The target is a SAM-dependent methyltransferase from Azotobacter vinelandii.

Target sequence: MRERKAKREKTGTPASTAGVRRWTIALVFAARPTRLGQGAMNQGTMDMDTDFLDAHRRHWEDAELLYETARWANADHLYGIAAECGLKRLMLAFGMPVKNGEPDHRDRRHVDEIWARYEAYRSGHASGARYTLATNVFTDWKAAQRYSHRRHFDQDRDRVQAHRAGADGVRGLIGQAEREGLL

Starting minibinder: NKEARRIKKQMIDQLEAQIEVAENSPNVNYKARVKGFEKILKELKKAKLDLKEAKELAKDLKEALDEIAKAN

Here is the predicted structure of the unmutated complex.
């Protein structure tokens, strides 16, 4: 038990972060591999009304057409959707439950908010170590921006390019999942 | 500082997602991690972090999740 230093006026003590580090280390050390753990295969349920893989591909393809013709606003929107669909397809491969053709409401997030759910499904799957993603570049992407005037995209092409790179990263993971038979 | 608080919130959101997904996981090894995630979350909620500390803990958490995935 850490001794409570009475009336400490300071914030951000080393003891606070030490606790987080200690339990994080303990979690990793307790995670011993077992032969039975590999039995959790990628047997996701087929979605009869939704096809995230096709949606990922077609939105990526359309975003690229828009990008190459300088239609920045709609390209940006479709890059976000392409990434979102790709992540949801990977989440299915990693065991995301589906009921009545739909993911649980907690997994029905747009790309700006789905990252934590993806990482959780990836972390719980035997293949997940090979499917890490970079920092979420879509935190500034919002579905409602499809109503915004085009000038906000024309004047911020670096942002569109970052979203394109993020969607391409997800596309790379989808390609890897296909090669490894997870789809 | 605003960025440190944002990173801390992101870590909290991540751990809450881990707990929810792990509780319902068919992978018994992952399901067994729930208590570990809960302990980290409890300590994290109490911690006051500057920016450097927040970035370091976020890196540590991501690395831990990668190691857990290898073990599942």
């Amino acid at each position: 038990m850490r001794e409570r230093k009475a009336k400490r006026e300071k914030t951000g003590t080393p003891a606070s972060t030490a606790g987080v580090r200690r339990w994080t280390i303990a979690l990793v050390f307790a995670a011993r591999p077992t032969r039975l753990g590999q039995g959790a295969m990628n047997q996701g349920t087929m979605d009869m009304d939704t096809d995230f893989l096709d949606a990922h591909r077609r939105h990526w393809e359309d975003a690229e057409l828009l990008y190459e013709t300088a239609r920045w606003a709609n390209a940006d929107h479709l890059y976000g959707i392409a990434a979102e669909c790709g992540l949801k397809r990977l989440m299915l491969a990693f065991g995301m439950p589906v009921k009545n053709g739909e993911p649980d409401h907690r997994d029905r997030r747009h790309v700006d908010e789905i990252w934590a759910r993806y990482e959780a499904y990836r972390s719980g799957h035997a293949s997940g170590a090979r499917y890490t993603l970079a920092t979420n570049v879509f935190t500034d992407w919002k579905a409602a921006q499809r109503y915004s005037h085009r000038r906000h995209f024309d004047q911020d092409r670096d942002r569109v390019q970052a979203h394109r790179a993020g969607a391409d990263g997800v596309r790379g993971l989808i390609g890897q999942a296909e090669r490894e038979g997870l789809l | 500082n605003k960025e440190a608080r944002r990173i801390k919130k992101q870590m909290i959101d991540q751990l809450e997602a881990q707990i929810e997904v792990a509780e319902n996981s068919p992978n018994v090894n992952y399901k067994a991690r729930v208590k570990g995630f809960e302990k980290i979350l409890k300590e994290l909620k109490k911690a006051k972090l500057d920016l450097k500390e927040a970035k370091e803990l976020a890196k540590d958490l991501k690395e831990a999740l990668d190691e857990i995935a290898k073990a599942n």

Every structure described here is a computed model, and every binding outcome is a prediction drawn from those models, not a measurement.

The first round makes the binder swap Ile68Thr, which is predicted to strengthen binding. Sitting in helix 3, the isoleucine rests against the target's Leu27, whereas threonine meets its Ser123, and the binder's Ala69 gains a hydrogen bond between its own backbone and that serine's. A smaller, more polar side chain may let this end of the helix settle closer. The variant becomes the working design.

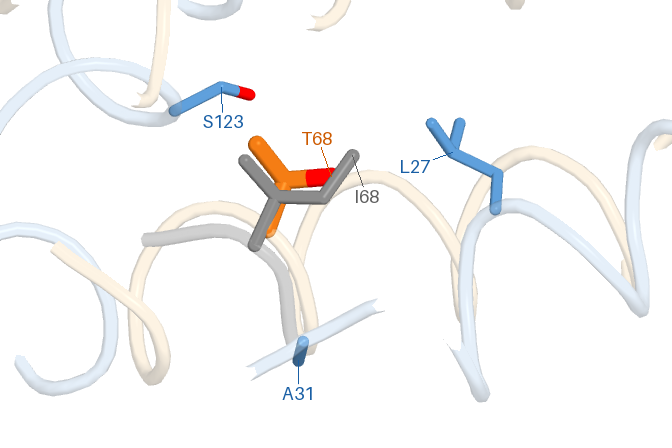
Ile68Thr beside target Leu27, Ala31 and Ser123, with the old side chain in gray, the new one in orange and target residues in blue. Only one of the repeated predictions is pictured each time, with dashes for its possible hydrogen bonds; a bond that most other predictions lack is treated as absent in the text.

Next comes Arg33Gln in helix 2, and computed binding goes up. Arginine lies against target Leu27 and hydrogen-bonds to its backbone, while glutamine only grazes Leu27 and Ala31. The binder's Thr68 moves from target Ser123 to Leu27, and the new backbone bond disappears. These contacts do not readily explain the gain, but the swap joins the working design.

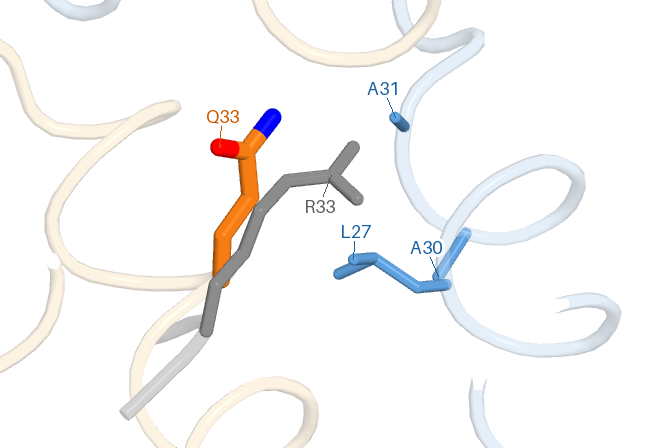
Arg33Gln with target Leu27, Ala30 and Ala31.

Leu49Tyr, in a binder loop, leaves predicted binding about the same. Leucine just reaches target Thr17, and the larger tyrosine brushes Ser16, Thr17 and Val20 without settling against any of them. The extra bulk seems to find no snug place here, and leucine stays.

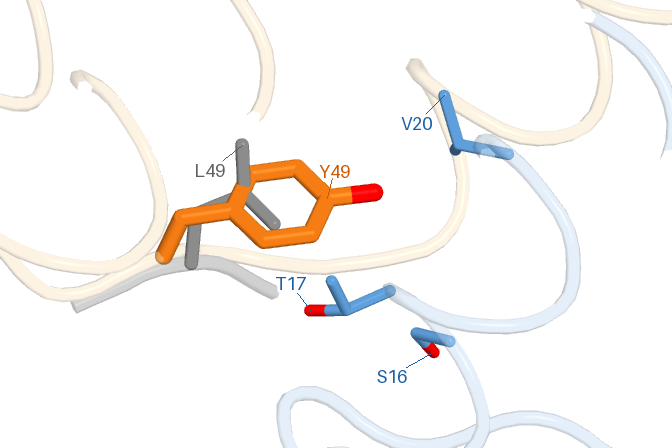
Leu49Tyr near target Ser16, Thr17 and Val20.

With Ala69Gly in helix 3, computed binding holds steady. Removing the methyl group reduces a close contact with target Ser123 to a faint one, which suggests that the methyl contributes little by itself. The working design keeps alanine.

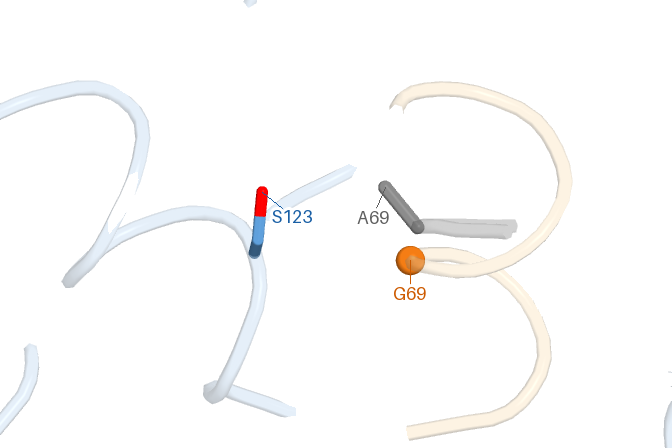
Ala69Gly next to target Ser123.

The paired swaps Asn29Met/Gly36Ser, both in helix 2, are predicted to weaken binding. Asparagine skims the target's Pro33, Thr34 and Leu36, whereas methionine presses on Thr34. Serine, like the glycine before it, hardly reaches target Leu27, and the binder's Thr68 leaves that leucine for Ser123. The contacts offer no clear cause, and neither swap can be blamed alone. Both are dropped.

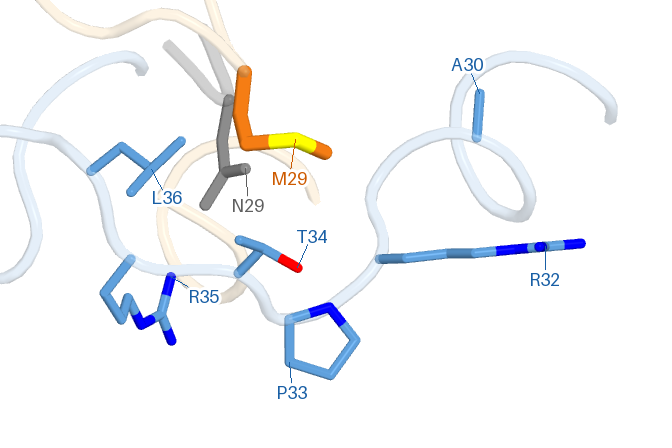
Asn29Met beside the target stretch that includes Pro33, Thr34 and Leu36.

Ala71Ser, at the end of helix 3, makes no appreciable difference to the predicted stability of the complex. Serine preserves the contact with target Ala31 and adds a hydrogen bond to its backbone. Such a bond may merely replace one made with water, for little net gain. The swap is not kept.

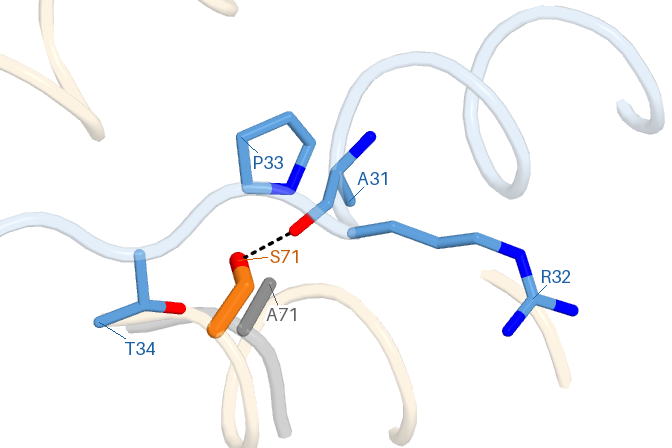
Ala71Ser with target Ala31, Arg32, Pro33 and Thr34.

The next round reverses a charge in helix 3 with Glu53Lys, and computed binding stays level. Glutamate lightly touches target Thr17, while lysine finds no lasting partner. The binder shifts, its Lys62 gaining a hydrogen bond to the backbone of target Leu133 as helix 2 gives up contacts with target Trp23, Thr24 and Leu27. Gains and losses may cancel, and glutamate remains.

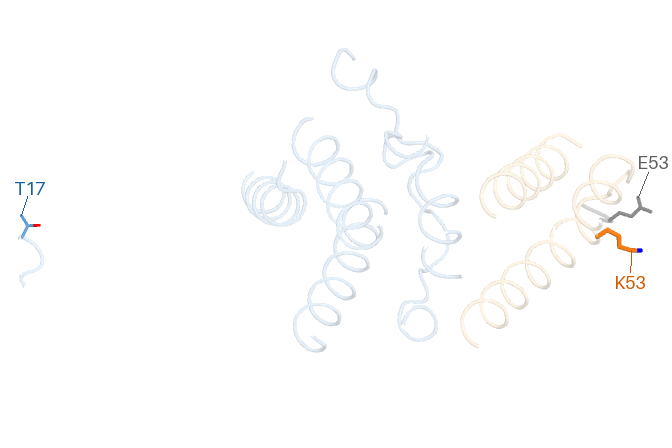
Glu53Lys near target Thr17.

Asp50Tyr/Leu57Tyr is predicted to destabilize the complex. Binder loop position 50 has no stable target contact in either form. In helix 3, Tyr57 keeps leucine's contacts with target Thr17, Val20 and Arg21 and adds hydrogen bonds to the backbone of Thr17 and Ala18. However, helix 2 loses contacts with target Gly19, Val20 and Leu27. The large ring may wedge that helix away, though the swaps are not tested separately. Neither is carried forward.

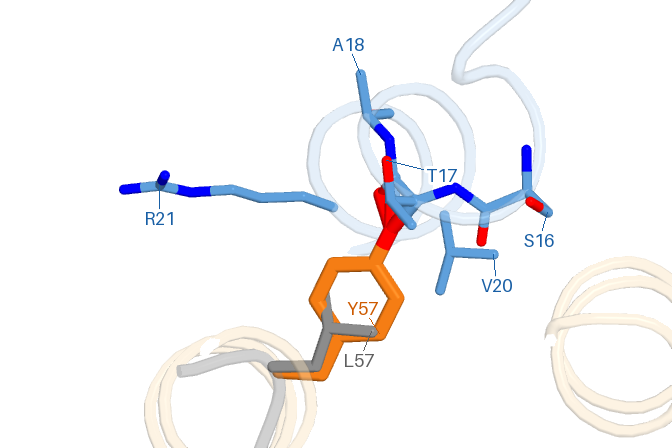
Leu57Tyr among target Ser16, Thr17, Ala18, Val20 and Arg21.

With Gln18Glu in helix 1, computed binding goes down sharply. Glutamine lies against target Ala120 and hydrogen-bonds to its backbone. Glutamate still touches Ala120 but bonds to target Ser123 instead. Although similar in shape, it cannot donate a hydrogen bond to a backbone carbonyl, and it brings a negative charge into the interface near target Glu119. Either could be costly. The working design retains glutamine.

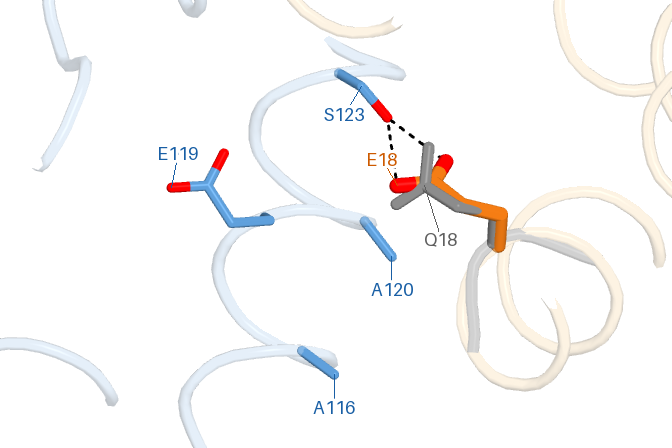
Gln18Glu facing target Ala116, Glu119, Ala120 and Ser123.

Glu20Pro/Asn27Lys is predicted to weaken binding greatly. Beforehand, Glu20 in binder helix 1 rests against target Arg106 and forms a salt bridge with Arg117, while the binder's loop residue Asn27 hydrogen-bonds to the backbone of target Gly124. The variant cannot be placed reliably on the target, so its contacts are unknown. Proline removes the charge and tends to disrupt helices, and lysine may not reproduce the loop's bond, but their shares cannot be separated. Both are discarded.

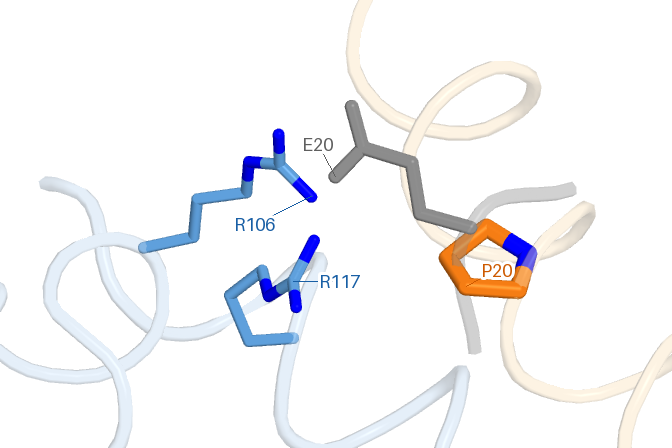
Glu20Pro laid onto the earlier design's pose, with target Arg106 and Arg117.

The neighboring helix 3 swaps Ala64Leu/Leu65Ile are predicted to stabilize the complex. Position 64 stays at the margin, with alanine grazing target Thr24 and Val28 and leucine only Val28. Position 65 trades a faint touch on target Leu27 for close contact with Glu119. The binder repositions, bringing its Thr68 against target Ser123 and its Ala69 against target Ala129, while helix 2 sheds contacts. The pair may help by seating helix 3 better along this stretch, and both enter the working design.

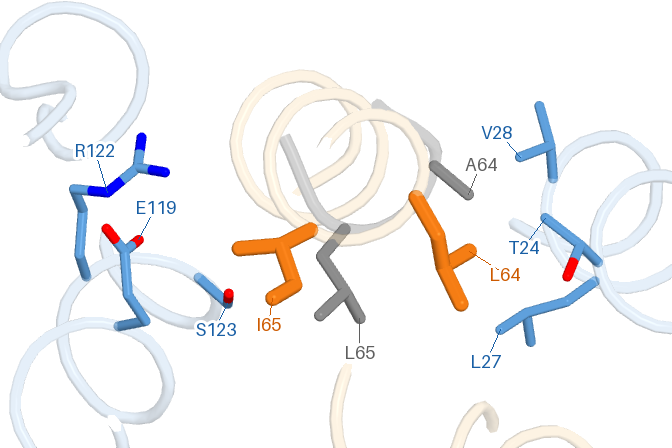
Ala64Leu/Leu65Ile with target Thr24, Leu27, Val28, Glu119, Arg122 and Ser123.

After Arg6Lys in helix 1, computed binding is essentially unchanged. Neither side chain holds on to the target, and both are positively charged, so the result is unsurprising even though the binder shifts and its Lys39 reaches target Leu27. Arginine stays.

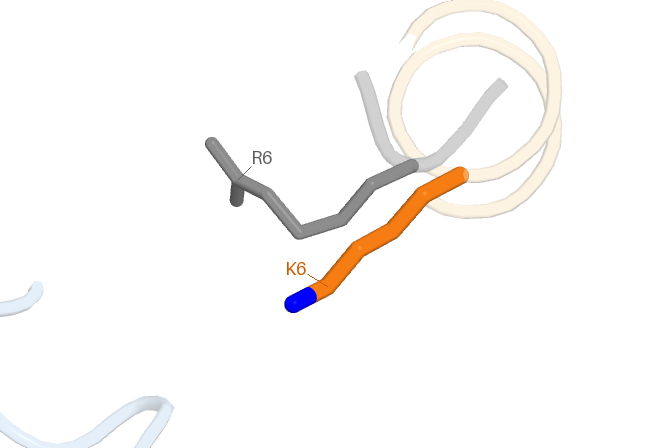
Arg6Lys, with no target residue close enough to be drawn.

Gln18Leu/Ile40Val is predicted neither to strengthen nor to weaken binding. Leucine keeps the contact with target Ala120 but loses the hydrogen bonds that glutamine now makes to Ala120 and Ser123. In helix 2, valine maintains the contact with target Trp23 and adds Leu27. Since these bonds can go without evident cost, glutamate's earlier penalty more likely comes from its charge, although Val40 could be masking a loss here. The pair is set aside.

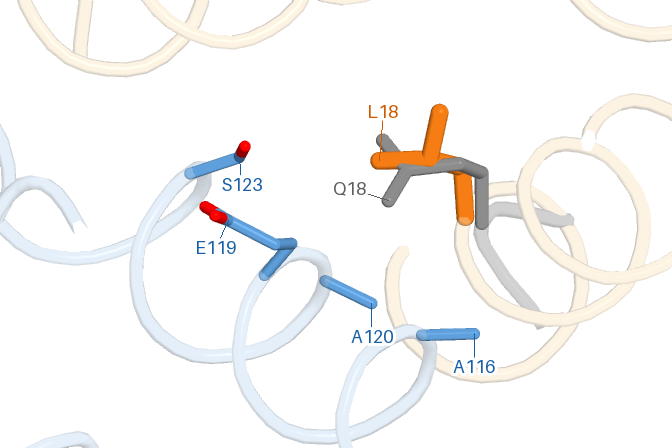
Gln18Leu facing target Ala116, Glu119, Ala120 and Ser123.

A round with Asn29Lys leaves computed binding where it is. Lysine lies against target Pro33, which asparagine only brushes. Added contact at this edge of the interface appears to be worth little, and the working design is unchanged.

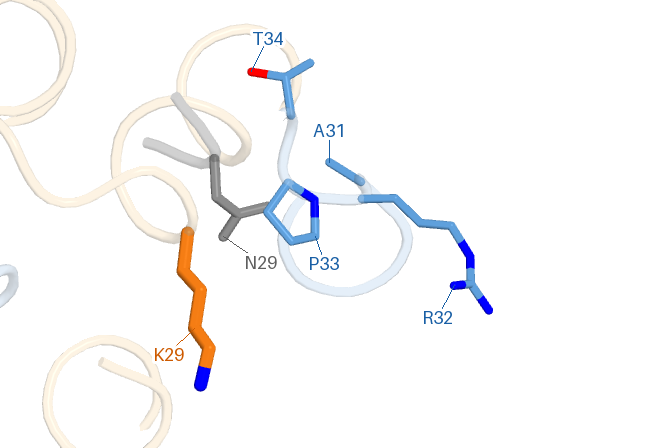
Asn29Lys beside target Ala31, Arg32, Pro33 and Thr34.

Glu67Pro, in helix 3, is predicted to destabilize the complex severely. Glutamate has no steady partner, and proline does meet target Arg32. But the binder moves, breaking the bonds from its Gln18 and Asn27 to the target backbone and the salt bridge from its Glu20 to target Arg106. Proline lacks the backbone hydrogen that a helix relies on, so a local distortion may unseat distant contacts. The swap is rejected.

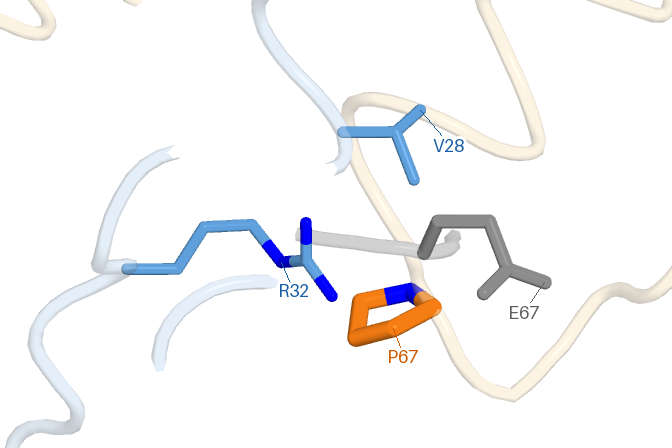
Glu67Pro with target Val28 and Arg32.

Asp66Tyr, also in helix 3, makes computed binding go down. Aspartate forms a salt bridge with target Arg122, despite sitting near the similarly charged Glu119. Tyrosine gives up both interactions and leans on target Ala129 as the binder shifts. The salt bridge seems to be worth more than the new contact and the relief from repulsion, so aspartate stays.

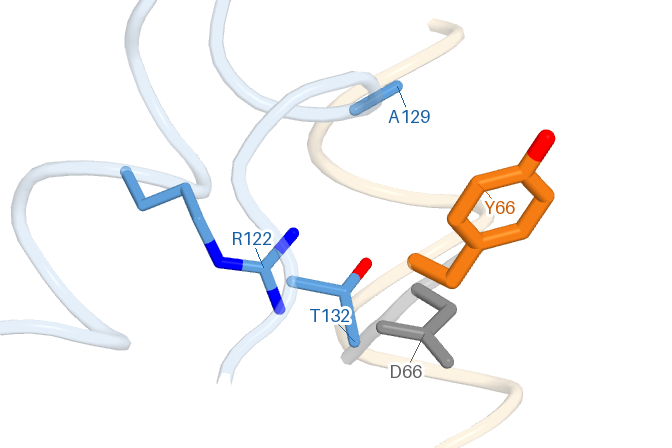
Asp66Tyr near target Arg122, Ala129 and Thr132.

For Gly36Glu in helix 2, the predicted stability of the complex is much as before. The binder shifts, and glutamate rests against target Leu27, which glycine scarcely reaches. A charged side chain probably gains little from a hydrophobic neighbor. Glycine is retained.

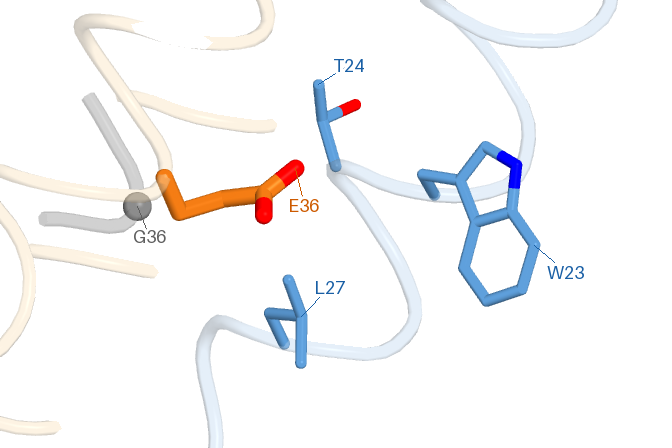
Gly36Glu with target Trp23, Thr24 and Leu27.

Phe37Ser/Ala69Leu is predicted to weaken binding by a wide margin. In helix 2, phenylalanine has no lasting target contact and serine only skims target Leu27. Leucine at 69 adds target Arg32 and Gly128 to alanine's partners, Ser123 and Ala129. Yet the binder shifts, and its Asn27 and Tyr30 lose their bonds to the target backbone. Leucine may crowd the site, or removing phenylalanine may loosen the binder's own core. Neither swap is adopted.

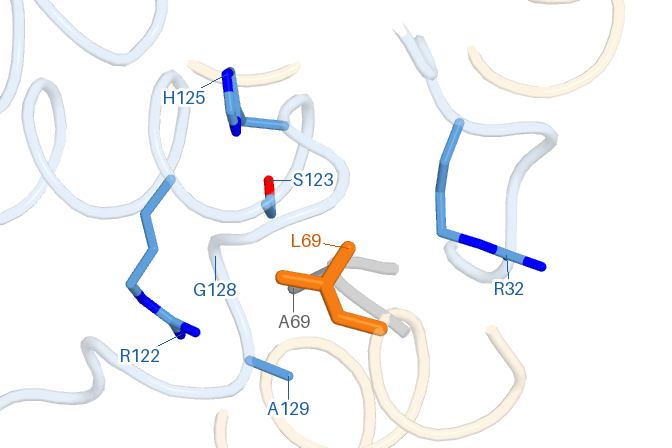
Ala69Leu among target Arg32, Arg122, Ser123, His125, Gly128 and Ala129.

The best design overall carries Arg33Gln/Ala64Leu/Leu65Ile/Ile68Thr. It is predicted to bind far more strongly than the starting minibinder, and its interface is modeled with confidence.

Final sequence: NKEARRIKKQMIDQLEAQIEVAENSPNVNYKAQVKGFEKILKELKKAKLDLKEAKELAKDLKELIDETAKAN

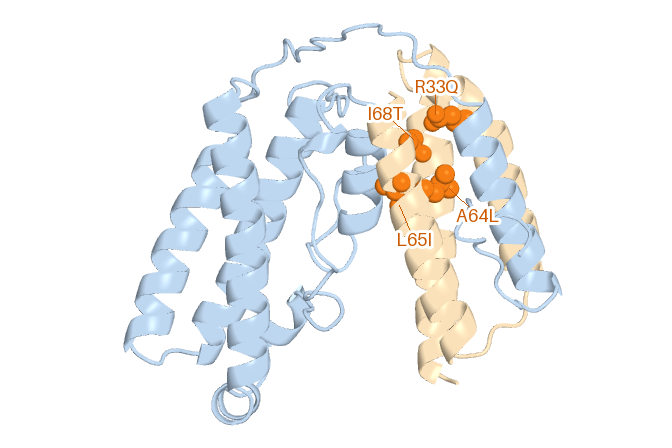
The whole final complex, with the target in pale blue, the binder in pale orange and the side chains that differ from the start as orange spheres.

The predictions favor a binder seated along the target from Ala116 to Ala129. The binder's Gln14, Gln18, Asn27, Tyr30 and Asn72 offer neutral polar groups that hydrogen-bond to the target backbone at Ala116, Ala120, Ser123 and Gly124, while its Ala17 and Val21 supply compact nonpolar contacts. Position 18 appears to need an uncharged side chain, with leucine tolerated at least alongside Val40. Acidic residues at binder positions 20 and 66 suit the target's Arg106, Arg117 and Arg122. In helix 3, the models prefer Leu64 and Ile65 as a pair and threonine at 68, and they accept a small residue at 69.

The predictions argue against a negative charge at binder position 18, proline within the interface helices, and giving up the salt bridge at 66. Bulky residues at 57 or 69 and the loss of Phe37 are also suspect, as is Asn29Met/Gly36Ser, though all are tested only in pairs. Extra contacts at the margins bring little computed benefit, so the predictions favor preserving the central backbone bonds and salt bridges over reaching for more of the target's surface.